User: A lone phenylalanine stands among the aliphatic and polar side chains of this site on a bacterial cytoplasmic protein.

The target is MRRIVWTFSLLSLAISAALAQDPVKVDPKHYKVEFENAQVRIMRVIRGPHEKSPLHEHPNYIAIYLTDGPGGRKAKTAQWRDAIKHEEENATDKATETVVVELKPTRAPGK

The starting nanobody is QVQLQESGGGLVQPGGSLRLSCAASGTTLSILLVGWYRQAPGKERELVASIVIGGLKVYAESVEGRFTISRDNVKNTLYLQMNSLKPEDTAMYYCRDFVDDSWGQGTQVTVSS

Backbone model:
């Protein structure tokens, strides 16, 4: 009598969702708060050459570039950015400096 | 490089008003980010008000509703209108162009009870 053995390999995909967090908490080396109120948070972001920032998130924000930077970023320009969850790297041989103006959501009536 | 000169400080009674001016020269004040800071004795310098690109005005919670920041691009001048002044507003006030990383020398505001 021939025995037929069917083996099912269950491929367990362990999906680790990294919790994106406040850049000031996860990357305090690069993110310094200059100002915060109920409407905005203003941060200075300095990365040395080839330095990386781990996964972090921003609400909608304005990036104000004080230096040239990766991705064709030009000093003395600004860019609107939609809310994002990302890693970042200064892939250049020069320090970069950016001012980030995070826009906080408006408080809903009835709190 | 922009050069900044503050004026309009002085001695005022509580509840009074002052208007600070920051005249810029050498080049134009940045349209990206400019503002007013203050430093009280023994304290760190703090942002009081700023104008961000697109005309967004932001204020420290302690001054909101009492202070108004504005700019005149023809005169290349930044202003701070300060109303309902309190003794806690006593400080040296500085204007800053964030992009040029420039500061003025400051103007003293003293609110005396």
């Amino acid at each position: 009598m021939r025995r037929i053995v069917w083996t099912f390999s269950l491929l367990s995909l362990a999906i680790s969702a990294a919790l994106a967090q406040d850049p000031v908490k996860v990357d305090p080396k690069h993110y310094k708060v200059e100002f915060e109120n109920a409407q905005v948070r203003i941060m200075r972001v300095i990365r040395g050459p080839h330095e990386k920032s781990p996964l972090h998130e921003h609400p909608n924000y304005i990036a104000i570039y004080l230096t040239d930077g990766p991705g064709g970023r030009k000093a003395k320009t600004a860019q609107w950015r939609d809310a994002i969850k990302h890693e970042e790297e200064n892939a250049t041989d020069k320090a970069t400096e950016t001012v980030v103006v995070e826009l906080k959501p408006t408080r809903a009536p009835g709190k | 490089q922009v050069q900044l000169q503050e004026s309009g400080g002085g001695l005022v009674q509580p509840g009074g008003s002052l208007r600070l001016s920051c005249a810029a020269s050498g080049t134009t004040l940045s349209i990206l980010l400019v503002g007013w800071y203050r430093q009280a004795p023994g304290k760190e310098r703090e942002l009081v008000a700023s104008i961000v690109i697109g005309g967004l005005k932001v204020y420290a919670e302690s001054v909101e509703g009492r202070f108004t920041i504005s700019r005149d691009n023809v005169k290349n001048t930044l202003y701070l209108q300060m109303n309902s002044l309190k003794p806690e507003d006593t400080a040296m006030y500085y204007c800053r162009d964030f992009v040029d990383d420039s500061w003025g020398q400051g103007t003293q505001v003293t609110v005396s009870s």

How should I read the results?

Model: Every structure and outcome is computed, and no binding has been measured. Numbering runs sequentially along each chain, without an antibody scheme. Each variant is built on the incumbent, the best design so far, and compared with it.

User: The binder's V58, in CDR2, rests against that phenylalanine, target F35, and against V40. If V to L at position 58 were the only difference, would binding remain the same?

Model: No, it is predicted to fall sharply, and no reliable pose emerges. Leucine is also hydrophobic, but may be too long for this spot.

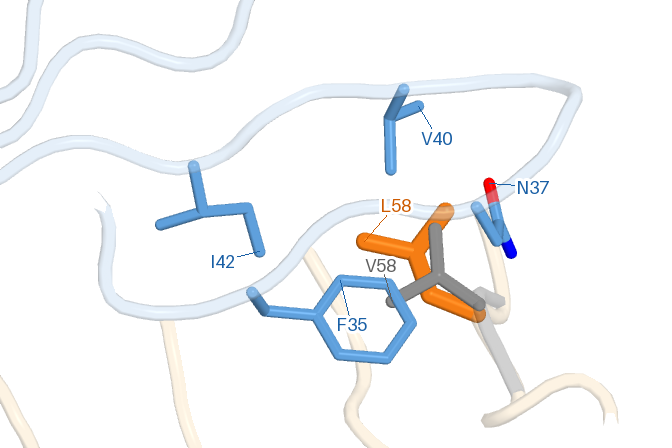
V to L at position 58, overlaid on the earlier pose, with the old side chain gray, the new one orange and target F35, N37, V40 and I42 blue. Here and below, any dashes link polar atoms that lie close in one sampled model; the discussion ignores those that don't recur across predictions.

User: In CDR1, L32 lies against target I64, K76 and T77. With L to N at position 32, does the binder hold on as well?

Model: No, far less well in the prediction, which finds no dependable placement. A polar amide probably cannot replace leucine's hydrophobic contact.

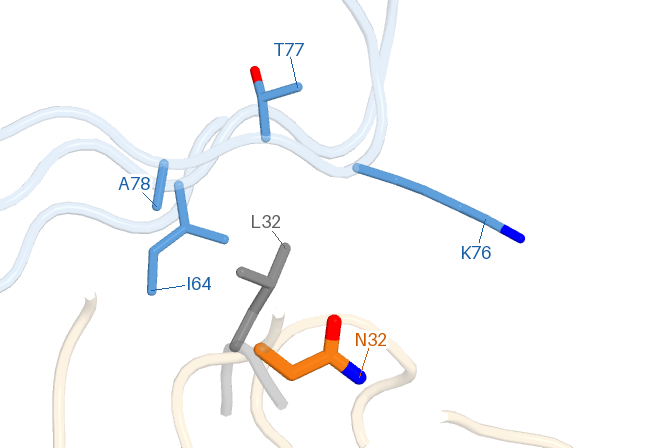
L to N at position 32, with target I64, K76, T77 and A78.

User: Does V to Y at position 58, replacing the valine on target F35 and V40, make a weaker binder?

Model: Yes, it is predicted to be much weaker, with an uncertain pose. As with leucine, extra bulk is the likely trouble.

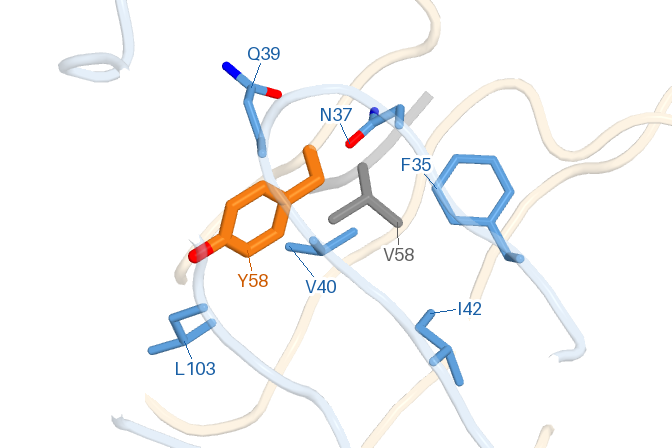
V to Y at position 58, with target F35, N37, Q39, V40, I42 and L103.

User: The binder's K57 makes no steady target contact. Where does K to P at position 57 land relative to the incumbent?

Model: Far below it in the prediction, without a trustworthy pose. Contacts don't explain this, but proline may distort the backbone next to the binder's V58.

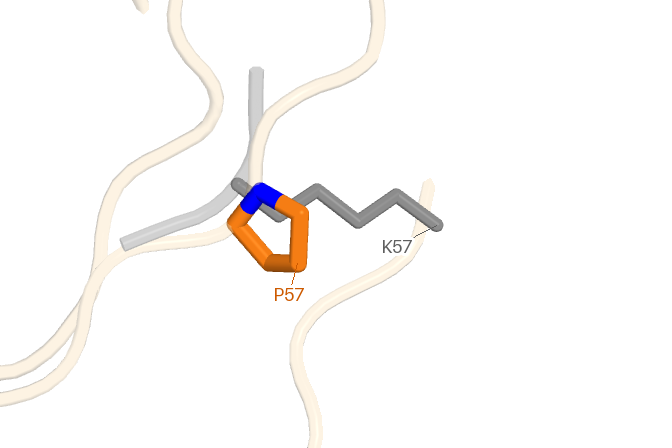
K to P at position 57, with no target residue near enough to draw.

User: In CDR3, F98 only grazes target E34, R44 and L66. Assume F to W at position 98. Is binding predicted to drop?

Model: No, it's predicted to rise, and this variant becomes the incumbent. W98 settles against target E34, I42 and V99. Its larger ring seems to reach surface that phenylalanine leaves uncovered.

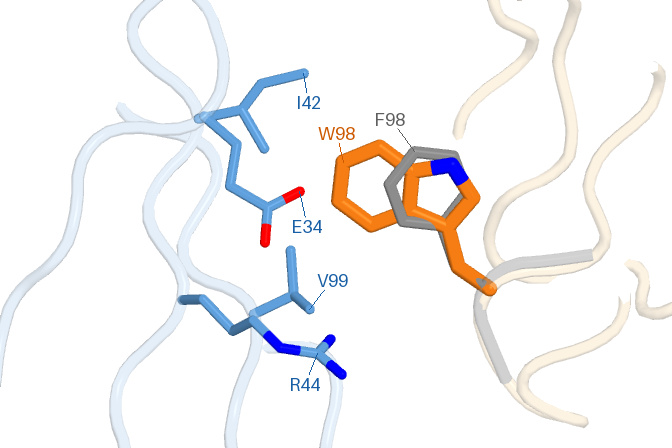
F to W at position 98, with target E34, I42, R44 and V99.

User: Is the binder improved by L to Y at position 32, where leucine meets target I64, K76 and T77?

Model: It appears not; predicted binding worsens greatly. Y32 lies on target A78 and hydrogen-bonds to its backbone, but leucine's contacts vanish, and the binder's I53 loses its own contact with A78. The new bond apparently cannot repay that packing.

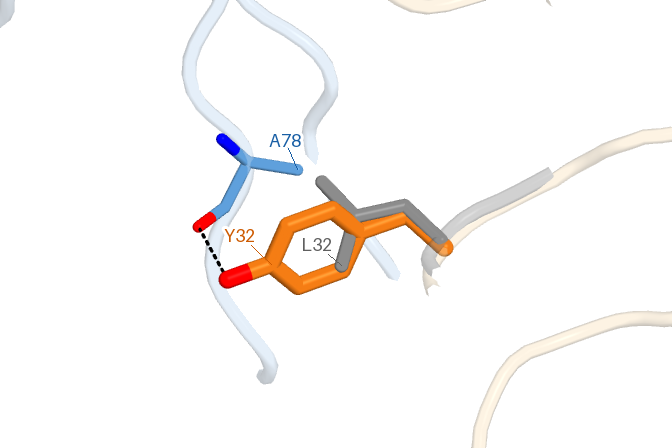
L to Y at position 32 beside target A78, with the old binder overlaid on the new pose.

User: The binder's L33 sits on target I64. With only L to N at position 33, would binding stay the same?

Model: No, a steep decrease is predicted, and no convincing pose remains. Burying an amide against isoleucine is probably costly.

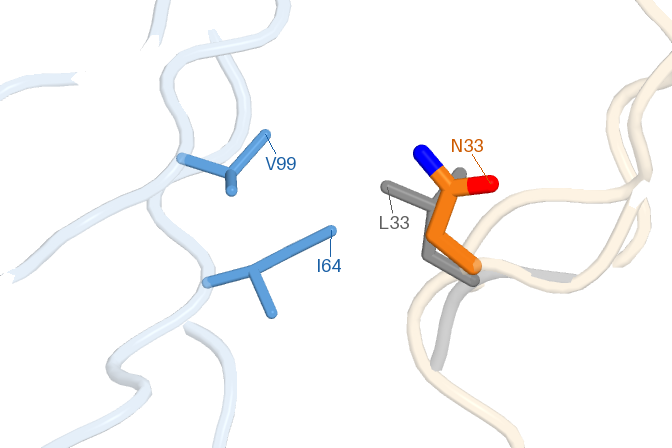
L to N at position 33, overlaid on the earlier pose, with target I64 and V99.

User: In CDR3, R96 forms a salt bridge with target E34 but sits near the positive R44. Does the variant with R to Y at position 96 hold on as well?

Model: Yes, and even better, as modelled, so it becomes the incumbent, keeping W98. Y96 hydrogen-bonds to target R44. Trading repulsion for that bond plausibly outweighs the lost salt bridge.

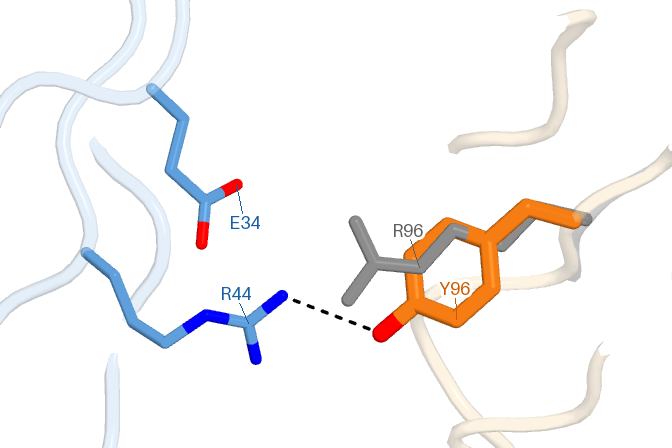
R to Y at position 96, with target E34 and R44.

User: In CDR2, L56 just brushes target L103. Does L to F at position 56 weaken the binder?

Model: Yes, predicted binding is far weaker. F56 does press on target V40 and L103, so the contacts alone don't explain the loss.

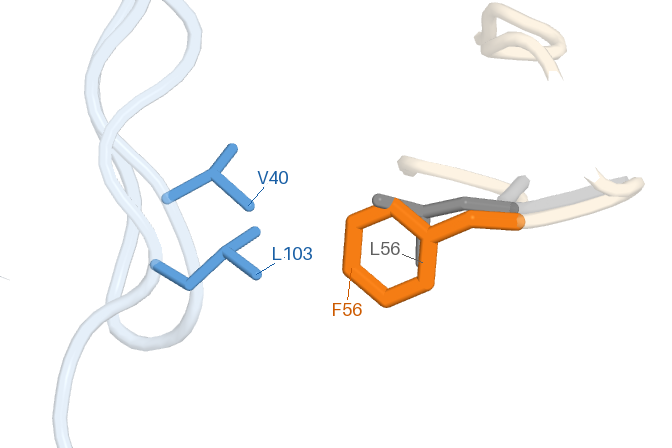
L to F at position 56, with target V40 and L103.

User: The binder's Y96 hydrogen-bonds to target R44. Where does Y to E at position 96 land?

Model: Far below the incumbent, by prediction. E96 finds no stable partner, and the binder's W98 loses a hydrogen bond it makes to target E34 in the incumbent, though it gains packing on target V99. With E34 and R44 both nearby, either charge may meet repulsion here.

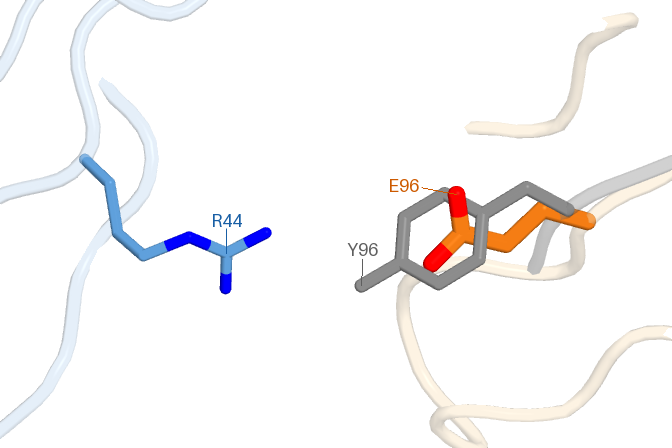
Y to E at position 96, with target R44.

User: The binder's V52 lightly touches target I62, I64 and V101. Given V to F at position 52, is binding predicted to drop?

Model: Yes, predicted to drop steeply. F52 lies against target I42, I64 and V101, which looks suitable. The contacts give no clear cause, though the ring may crowd the interface.

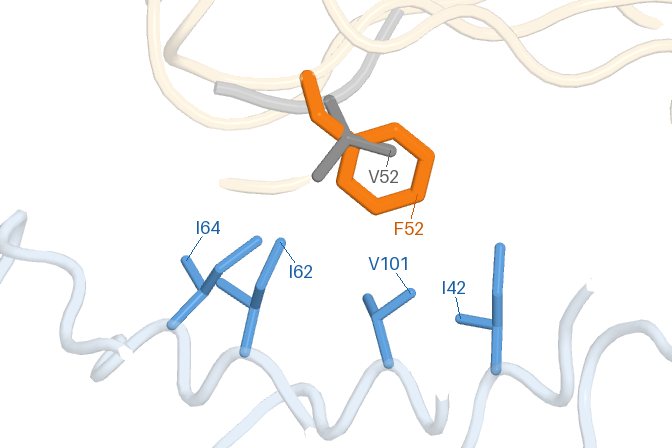
V to F at position 52, with target I42, I62, I64 and V101.

User: The binder's W98 hydrogen-bonds to target E34. Is the design improved by W to R at position 98?

Model: It appears not; modelled binding is much worse and the pose is unresolved. Arginine could pair with E34, but it lacks the broad ring and may be repelled by target R44.

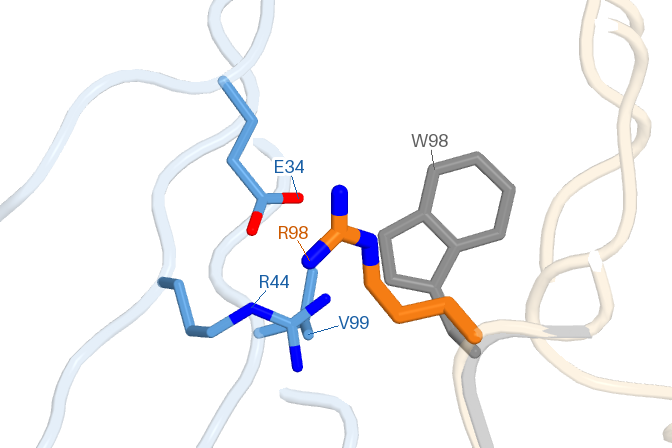
W to R at position 98, overlaid on the earlier pose, with target E34, R44 and V99.

User: If L to Y at position 56 replaced the leucine that skims target L103, would binding remain the same?

Model: No, it is expected to decrease greatly, with no credible pose. Both rings tried here fare badly, suggesting limited room.

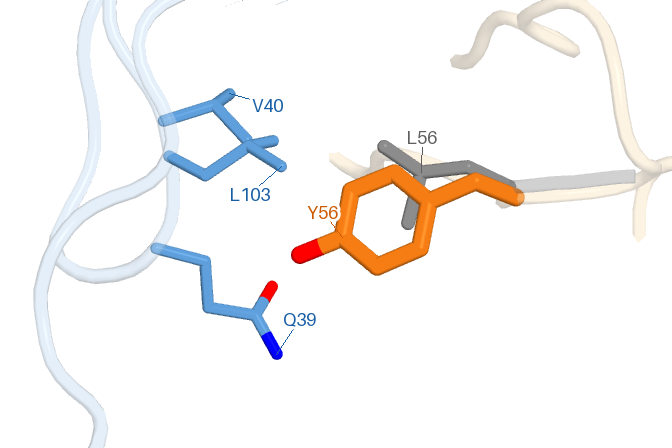
L to Y at position 56, with target Q39, V40 and L103.

User: V58 still rests on target F35 and V40. With Y96 and W98 now in the binder, does V to Y at position 58 hold on as well as the incumbent?

Model: No, far less well in the prediction, again without a reliable pose. The CDR3 substitutions don't seem to make room for tyrosine.

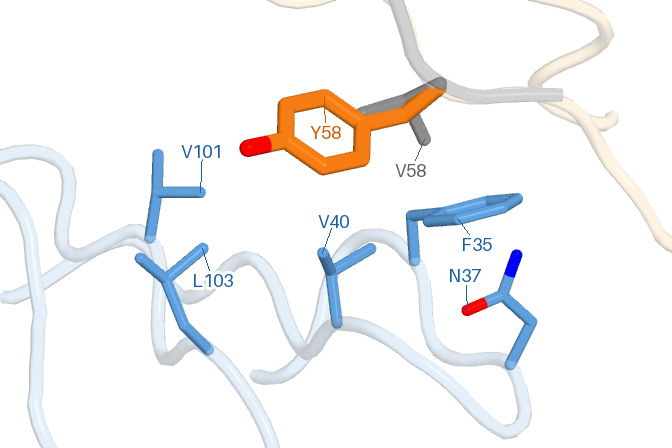
V to Y at position 58, with target F35, N37, V40, V101 and L103.

User: Does L to F at position 32, replacing the leucine on target I64, K76 and T77, make a weaker binder?

Model: Yes, much weaker as computed. F32 keeps those partners and adds A78, while the binder's V52 and I53 gain contact with target V101 and I62, respectively. Contacts don't account for the loss, but the results with asparagine, tyrosine and phenylalanine together suggest that leucine's shape matters alongside its hydrophobicity.

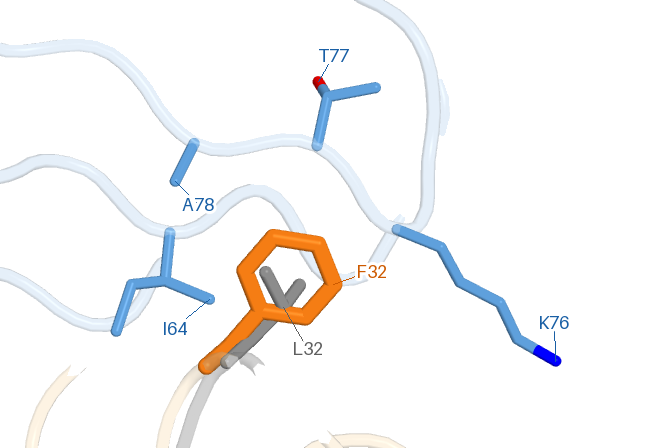
L to F at position 32, with target I64, K76, T77 and A78.

User: In the incumbent, L33 touches target I64 and V99. Where does L to I at position 33 land?

Model: Above it in the prediction, making this the new incumbent. I33 keeps only the I64 contact, so added contact isn't the explanation. Unlike asparagine it stays hydrophobic, and its branching near the backbone may suit the loop.

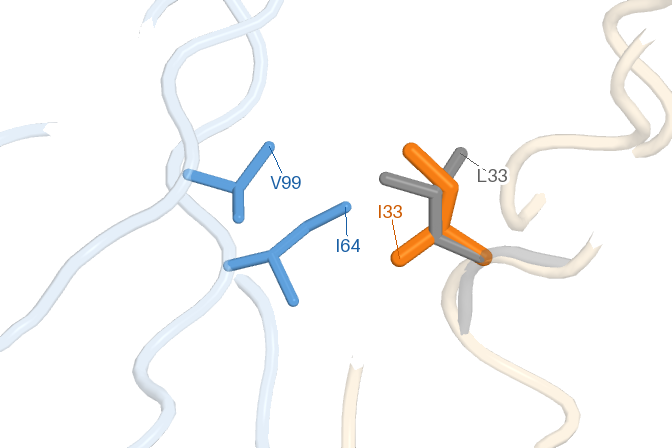
L to I at position 33, with target I64 and V99.

User: Which design is best overall?

Model: The one carrying I33, Y96 and W98. It is predicted to bind far better than the start, with a confidently modelled interface.

Its sequence is QVQLQESGGGLVQPGGSLRLSCAASGTTLSILIVGWYRQAPGKERELVASIVIGGLKVYAESVEGRFTISRDNVKNTLYLQMNSLKPEDTAMYYCYDWVDDSWGQGTQVTVSS

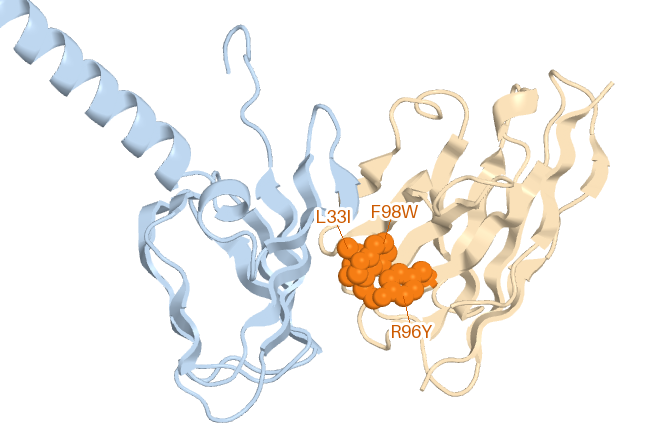
The final complex, with the target pale blue, the binder pale orange and side chains that differ from the start as orange spheres.

User: What does this target want from a binder?

Model: The predictions favor aliphatic side chains on its hydrophobic strands: binder L32 on target I64, K76 and T77, I33 on I64, and compact V58 on F35 and V40. Facing the charged pair, they favor neutral aromatics that hydrogen-bond: binder Y96 to target R44 and W98 to E34.

Supporting contacts, not tested by substitution, come from binder L47 on target F35, I53 on A78, V99 on K76, Y59 at N37, and E61 at N37 and A38.

The predictions argue against aromatic rings at binder positions 32, 52, 56 and 58, even leucine at 58, asparagine at 32 or 33, proline at 57, and the charges tried at 96 and 98. On this surface, they favor a close fit over simply adding contact.